# Reshaping a minibinder for thiamine diphosphokinase

We began with a helical minibinder of 92 residues that had no reliable placement on its target, a thiamine diphosphokinase from the Bacteroidota/Chlorobiota group. Every verdict on binding came from a prediction of the interface, and the structures too were computed, not measured.

The target: MRNKNAVIFLNGNEPDIKIINKILTKKSLTIISADGASDYLYKHSIIPDVIIGDLDSISKKSLRYFSSINTKIIEVKEQETTDFEKALNYAKSLNIKSITVFGAVSSRIDHTLNNFSVIKRFHNKLKIKLINNDYEIFYFDKSISFKYKKNEIVSFLGLPVAYGVKTEGLKYPLNNEKLEFGVREGTLNLSISNQIKIEYKKGTMLLFRKHFLI

The starting binder: MTPRERLEAFARRAVTATPGERAVILEEFREAVARMDTGNDQKGKDALVRLFEVLVRNLNGDDSDDFKDSALESFLGQLERAFRFARSRAAR

Computed backbone of the complex, before any changes:
């Protein structure tokens, strides 16, 4: 059974177009744009399948253009959910299981933190990765093992808490320990091996690792 | 050869071209799009030209083989989407 993939563009800082182009080569890709992120897509001639949101930040020029070429425009006026949540719910309604998100990180730090909260609510239903220029950011289920370059940053946080944390291949190892937001963080750890393993028994953990797409 | 296949050929030529040659290929692409029989779908034609303009800018900005391949594949995907949406407009 083949997974369907989506990309969601949010209105934060978009990564280098080289990174976006690599992701856009995926087959069976649905492109979803949240409101004002559509101005970035217009500038770069990226045609979304759907534009979704309350449509208060998209420019009239971009909205007019995408409407004229029959991009699907979904206006959702309810104020209970963010445009990111609206986009995730739309992707879920299409039975999409794997989602890459651009523009989730911005100088508006409150928006960035809210986006981490949003992906936590969905992480057991959808595989969601946030991508900026250097990092992919995601929650993982209990255990992850990956190849990595030595002497590179790996950061992880219990959000709000992860129990029984154990690591391999890191300079500051953990062995059946607790990571709790506001008490002890796993930020700025460093790889000392080309194979990293991070696992935890209970709770939730957010991982930051370099993607090396460029 | 379908209209889409014709336009894809311009992109494949642009990948292996120099920046100066890409400027010429872009003008040829514009002419090819202008000659397409799309009825009243000028917005669809404009979208095709914009797709190719962005491809040329990307190729001129980084000429590594890995980037050129990903830029071409991204363009081909967007081109297919543009033709799919044009068919949807015609059905209205």
């Amino acid at each position: 059974m083949r997974n369907k993939n989506a990309v969601i563009f949010l209105n934060g800082n978009e990564p280098d177009i080289k990174i976006i182009n690599k992701i856009l080569t995926k087959k069976s890709l649905t492109i979803i744009s949240a409101d004002g992120a559509s101005d970035y897509l217009y500038k770069h001639s990226i045609i979304p399948d759907v534009i979704i949101g309350d449509l208060d930040s998209i420019s009239k020029k971009s909205l007019r253009y995408f409407s004229s070429i029959n991009t699907k425009i979904i206006e959702v006026k309810e104020q209970e959910t963010t445009d990111f949540e609206k986009a995730l719910n739309y992707a879920k309604s299409l039975n999409i299981k794997s989602i890459t998100v651009f523009g989730a990180v911005s100088s508006r730090i409150d928006h960035t933190l809210n986006n981490f909260s949003v992906i936590k609510r969905f992480h057991n239903k959808l595989k969601i990765k946030l991508i900026n220029n250097d990092y992919e950011i995601f929650y993982f289920d209990k255990s992850i093992s990956f190849k990595y370059k030595k002497n590179e940053i790996v950061s992880f946080l219990g959000l709000p808490v992860a129990y029984g944390v154990k690591t391999e291949g890191l300079k500051y190892p953990l062995n059946n320990e607790k990571l709790e937001f506001g008490v002890r963080e796993g930020t700025l750890n460093l790889s000392i091996s080309n194979q990293i393993k991070i696992e935890y028994k209970k709770g939730t953990m957010l991982l930051f690792r370099k993607h090396f797409l460029i | 050869m379908t209209p889409r296949e014709r336009l894809e050929a311009f992109a494949r030529r642009a990948v292996t071209a120099t920046p100066g040659e890409r400027a010429v290929i872009l003008e040829e692409f514009r002419e090819a799009v202008a000659r397409m029989d799309t009825g009243n779908d000028q917005k669809g034609k404009d979208a095709l030209v914009r797709l190719f303009e962005v491809l040329v800018r990307n190729l001129n900005g980084d000429d590594s083989d890995d980037f050129k391949d990903s830029a071409l594949e991204s363009f081909l995907g967007q081109l297919e989407r543009a033709f799919r949406f044009a068919r949807s407009r015609a059905a209205r």

Each mutant was made from, and compared with, the best design up to that point, which we'll call the parent. Mutations were always in the binder.

## 1. K43P

First, K43 in helix 3 became proline. With the binder unplaced, the lysine had no contacts to assign. The mutant ranked far better and became the parent. The binder now had a defined position, with P43 against the target's S68. Proline restricts the backbone, which may have helped, as may losing a long, charged side chain.

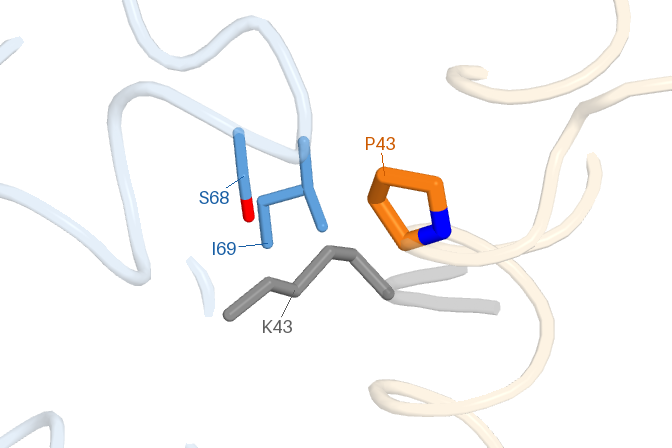
K43P near target S68 and I69, with the old side chain gray, the new one orange and target residues blue. Dashes in these pictures mark polar contacts in a single prediction; the text counts only contacts that most of the models share.

## 2. L51M and Q78A

L51, in helix 3, had rested on the target's S45. Q78, in helix 4, had lain against target I46 and hydrogen-bonded to the backbone of I47. With methionine and alanine in their places, the design ranked far worse and lost its placement. Alanine cannot make that side-chain bond, a plausible cause, though the pair left the blame undivided.

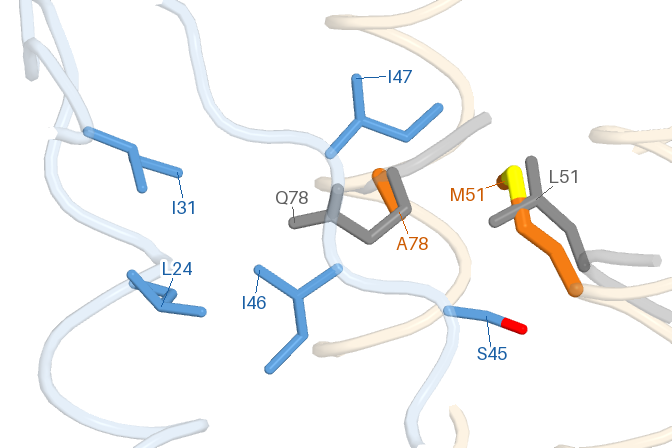
Q78A and L51M with target S45, I46 and I47.

## 3. R92Q

The binder's last residue, R92, only grazed the target's N70. Glutamine there ranked better and was carried forward. It grazed N70 just as lightly, so the contacts did not explain the gain.

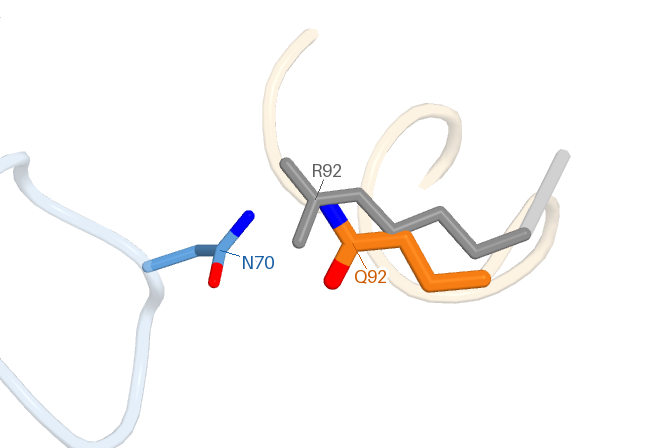
R92Q beside target N70.

## 4. R89K

R89, in helix 4, touched target I69 and N70 and hydrogen-bonded to the I69 backbone. Lysine preserved the charge, but the mutant ranked worse and was dropped. K89 still met N70 and bonded to the target's S68 backbone instead, while binder L51 reached target I47. Losing I69 may have been costly in this parent.

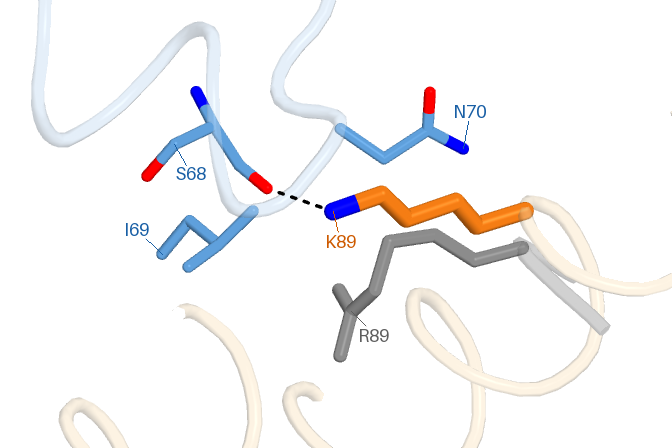
R89K with target S68, I69 and N70.

## 5. A47E and R81H

A47, in helix 3, brushed target Y65 and I69. R81, in helix 4, hydrogen-bonded to the backbones of target L29 and I47, leaned on I31 and formed a salt bridge with D49. The double mutant ranked far worse, and its position became uncertain. Histidine is shorter than arginine and mostly neutral, so it probably could not sustain that network, though the glutamate may also have hurt.

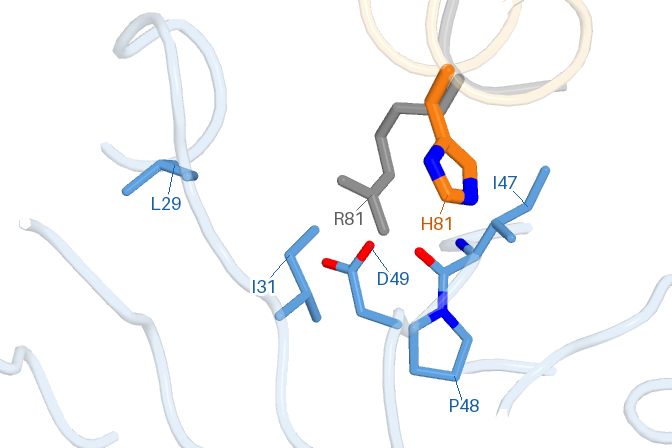
R81H laid onto the parent's pose, near target L29, I31, I47 and D49.

## 6. V54A

V54, in helix 3, sat against the target's H44 and S45. Trimming it to alanine gave a mutant that ranked better, our next parent. A54 only skimmed those residues, and contacts shifted elsewhere. Binder L51, D62 and S70 gained target I47, K18 and K22, respectively. Binder R57 and R81 lost their bonds to the target's K43 and I47 backbones, and binder F85 left target D49. Perhaps the smaller side chain let the helices settle differently.

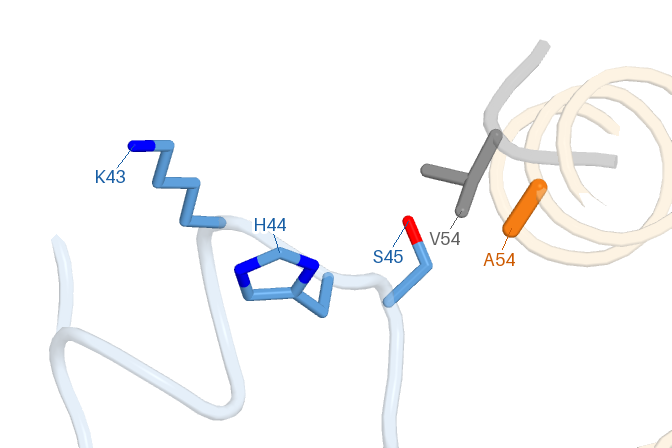
V54A with target K43, H44 and S45.

## 7. S74A and S88E

Two serines in helix 4 changed together. S74 had touched and hydrogen-bonded to target N21, and S88 had bonded to target N70. This pair ranked better, and both mutations stayed. A74 rested on N21 without the bond, while E88 kept the bond to N70. Binder Q78 added packing with target I47, and binder F85 with N70, although binder L51 left target S45. The N21 bond seemed dispensable, but neither mutation could claim the gain alone.

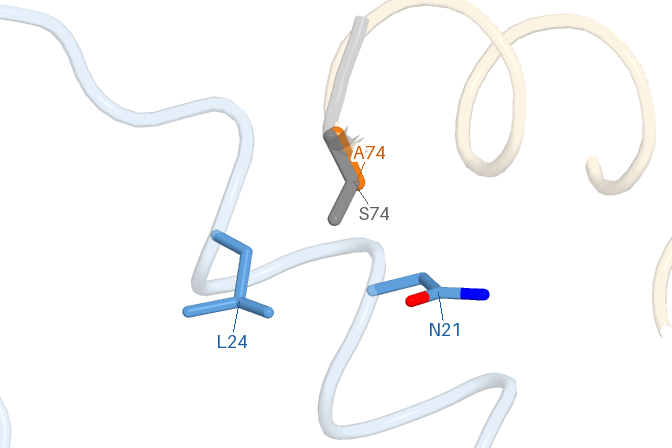
S74A with target N21 and L24.

## 8. E73S and R81V

E73, in helix 4, lay against target T25. Binder R81 still held the target's L29 backbone and D49, and touched I31 and I47. Serine and valine at these positions ranked worse. S73 kept T25, whereas V81 hardly reached I47 and D49, making the lost arginine network the likelier cause.

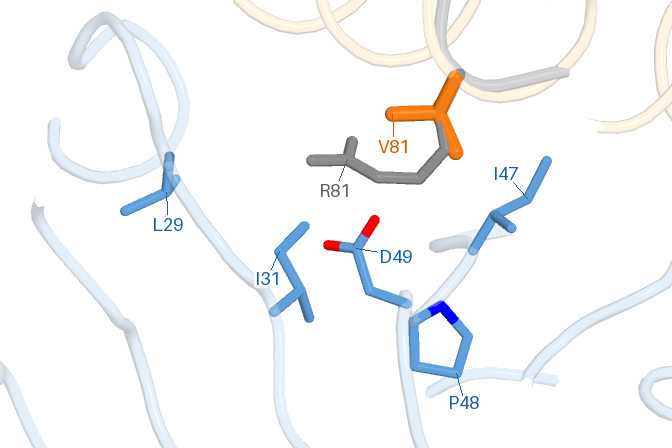
R81V with target L29, I31, I47 and D49.

## 9. A74F and Q78V

Here A74, on target N21, grew to phenylalanine, and Q78, on target I46 and I47, became valine. The result ranked worse than the parent. The binder sat differently, with F74 among target Y42, S45, I46, I47, Y65 and F66, and its backbone bonded to S45. V78 touched S45 and I47 without a hydrogen bond. Extensive aromatic packing apparently did not repay the loss of the earlier arrangement.

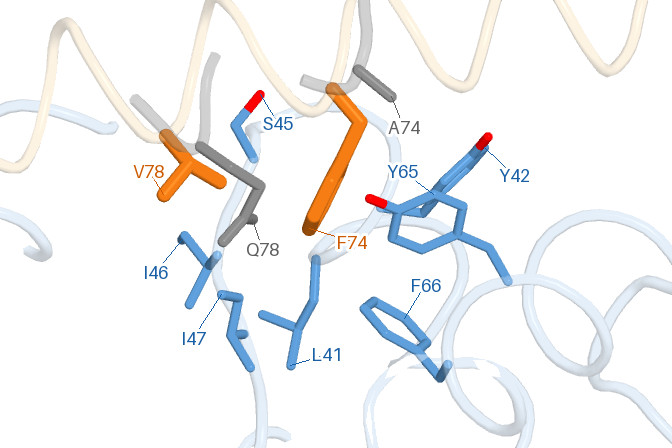
A74F and Q78V, with the parent laid onto the new pose, near target Y42, S45, I47 and Y65.

## 10. R57D

R57, in helix 3, made only glancing contact with target K43 and S45. Reversing its charge left the ranking about level, so the parent stayed. D57 had no lasting partner, suggesting that this position contributed little.

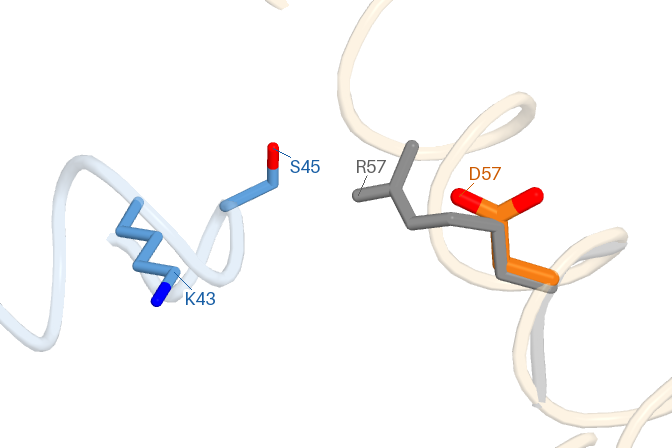
R57D near target K43 and S45.

## 11. A47E and D62Q

A47 now rested on target I69, and D62, in a binder loop, formed a salt bridge with target K18. Mutated together, they ranked worse. E47 and Q62 still touched those partners, but the bridge was gone. Binder P43 left target S68, and binder Q78 and R81 lost packing with target I47. In return, binder R50 bonded to target Y65, R81 bonded to the I47 backbone, and binder L51 regained target S45. Glutamate may have fitted poorly beside the nonpolar I69, though A47E was never tried alone.

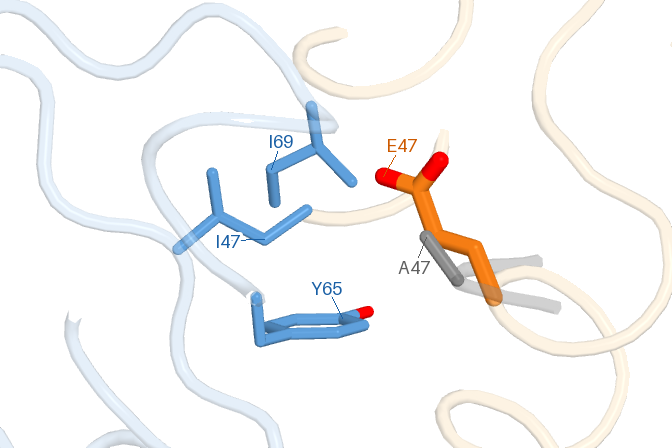
A47E with target I47, Y65 and I69.

## 12. Q78P and R81N

This mutant replaced both Q78, bonded to the target's I47 backbone, and R81, which held target L29 and D49. It ranked far worse, and could no longer be placed with confidence. Proline could have distorted helix 4, and asparagine lacks arginine's reach and charge.

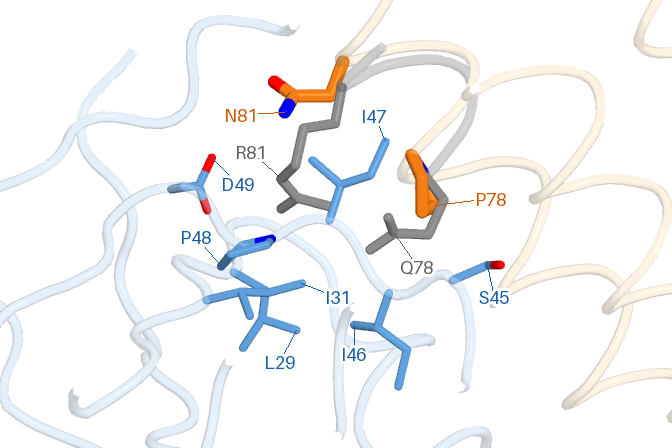
Q78P and R81N laid onto the parent's pose, near target L29, I46, I47 and D49.

## 13. Q78V

Next, Q78 changed alone, having packed against target I46 and I47 and bonded to the latter's backbone. Valine ranked far worse, leaving no dependable pose. Its side chain cannot hydrogen-bond, and neither can those of alanine or proline, so every mutant at this position was consistent with a need for that bond.

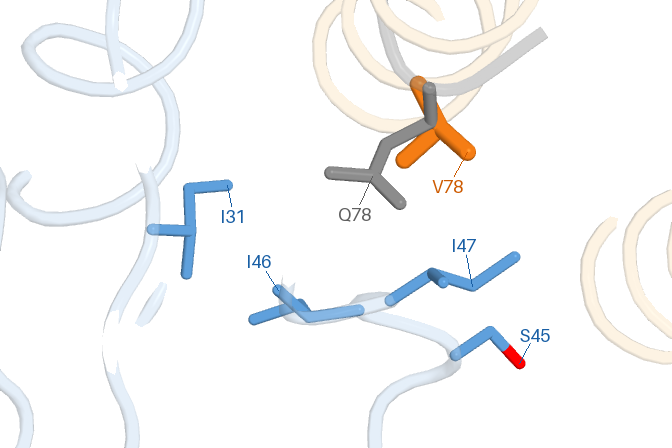
Q78V with target I31, S45, I46 and I47.

## 14. F67D and F85M

Two phenylalanines lay far apart on helix 4, F67 against target K18, K22 and I214, and F85 against target I47, N70 and T71. With both replaced, the design ranked about the same, and the parent was retained. D67 touched K18 and formed a salt bridge with K22, while M85 kept only I47. The new charge pair may have offset the lost packing.

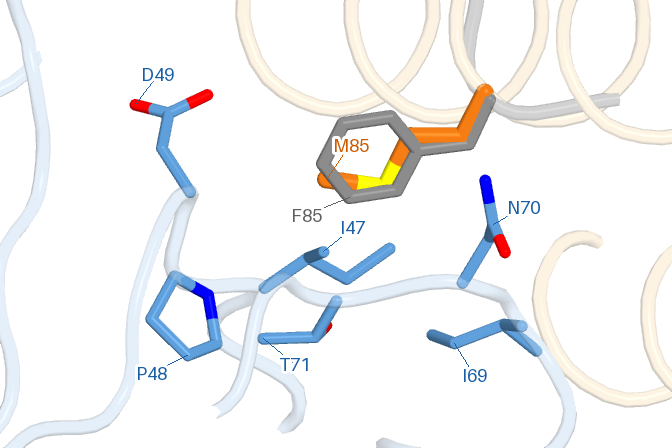
F85M with target I47, N70 and T71.

## 15. D62T and R89K

D62, paired with target K18, became threonine. R89, touching target I69 and N70 and bonded to the I69 backbone, became lysine. The combination ranked better and took over as parent. T62 scarcely met K18, and K89 again touched N70 and bonded to the target's S68 backbone. Binder F85 gained packing with target D49 and a bond from its own backbone to N70. Since R89K alone had ranked worse in an earlier parent, the gain may have come from D62T or from the changed surroundings.

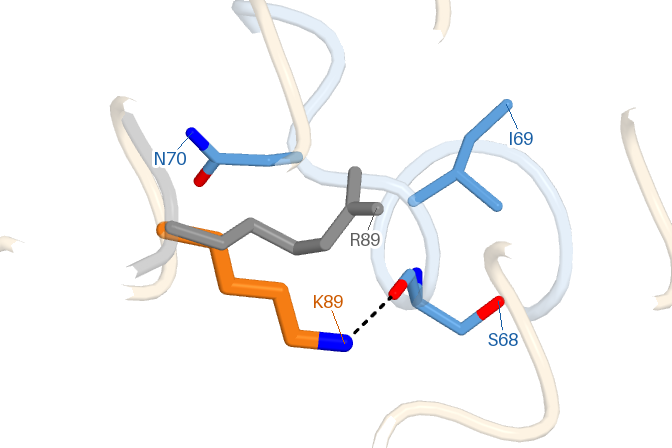
R89K beside target S68, I69 and N70.

## 16. R84N

R84, in helix 4, formed a salt bridge with the target's D49. The asparagine mutant ranked worse. N84 found no stable contact, and binder S70 slipped off target N21. A short, neutral side chain presumably could not replace the charge pairing.

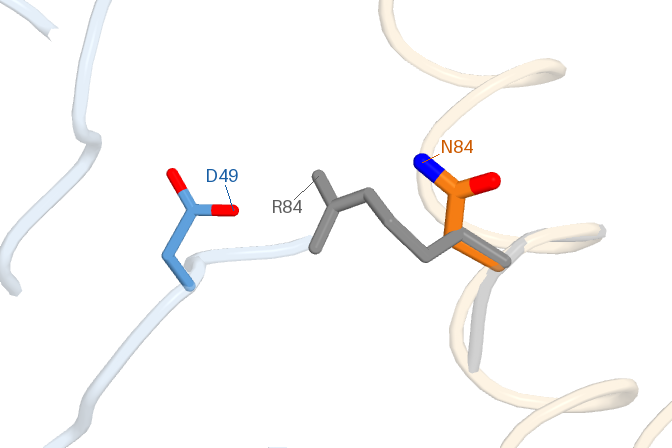
R84N near target D49.

## What this target wants

The best design was mutant 15, carrying K43P, V54A, D62T, S74A, S88E, R89K and R92Q. It ranked far better than the start and had a confidently predicted interface.

Its sequence: MTPRERLEAFARRAVTATPGERAVILEEFREAVARMDTGNDQPGKDALVRLFEALVRNLNGTDSDDFKDSALEAFLGQLERAFRFAREKAAQ

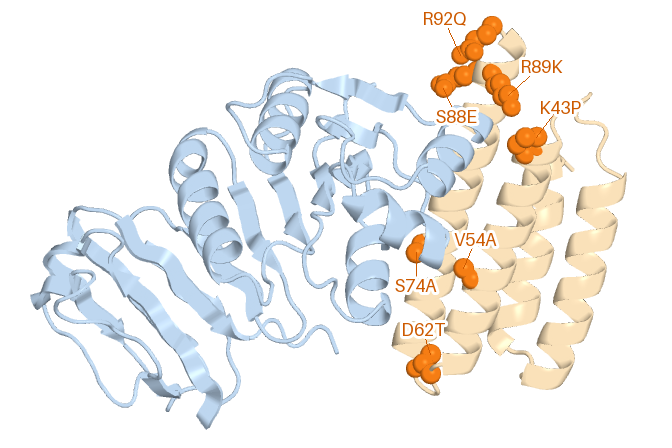
The final complex, with the target pale blue, the binder pale orange and side chains that differ from the start as orange spheres.

The predictions favored an interface built around binder helix 4, with long polar side chains reaching the target's backbone and its acidic D49. Glutamine at 78, bonded to the target's I47 backbone, had the clearest support. Arginine at 84 mattered in a single mutation, and every mutant lacking R81 fell behind, though each carried a second change.

Around that core, they favored compact binder residues: proline at 43 against target S68, alanine at 54 near target H44 and S45, and, less certainly, alanines at 47 and 74. Binder position 57 tolerated a charge reversal, and F67 and F85 tolerated one joint replacement.

The changes to avoid, by these predictions, were nonpolar residues at 78, shorter neutral ones at 81 and 84, and probably glutamate at 47.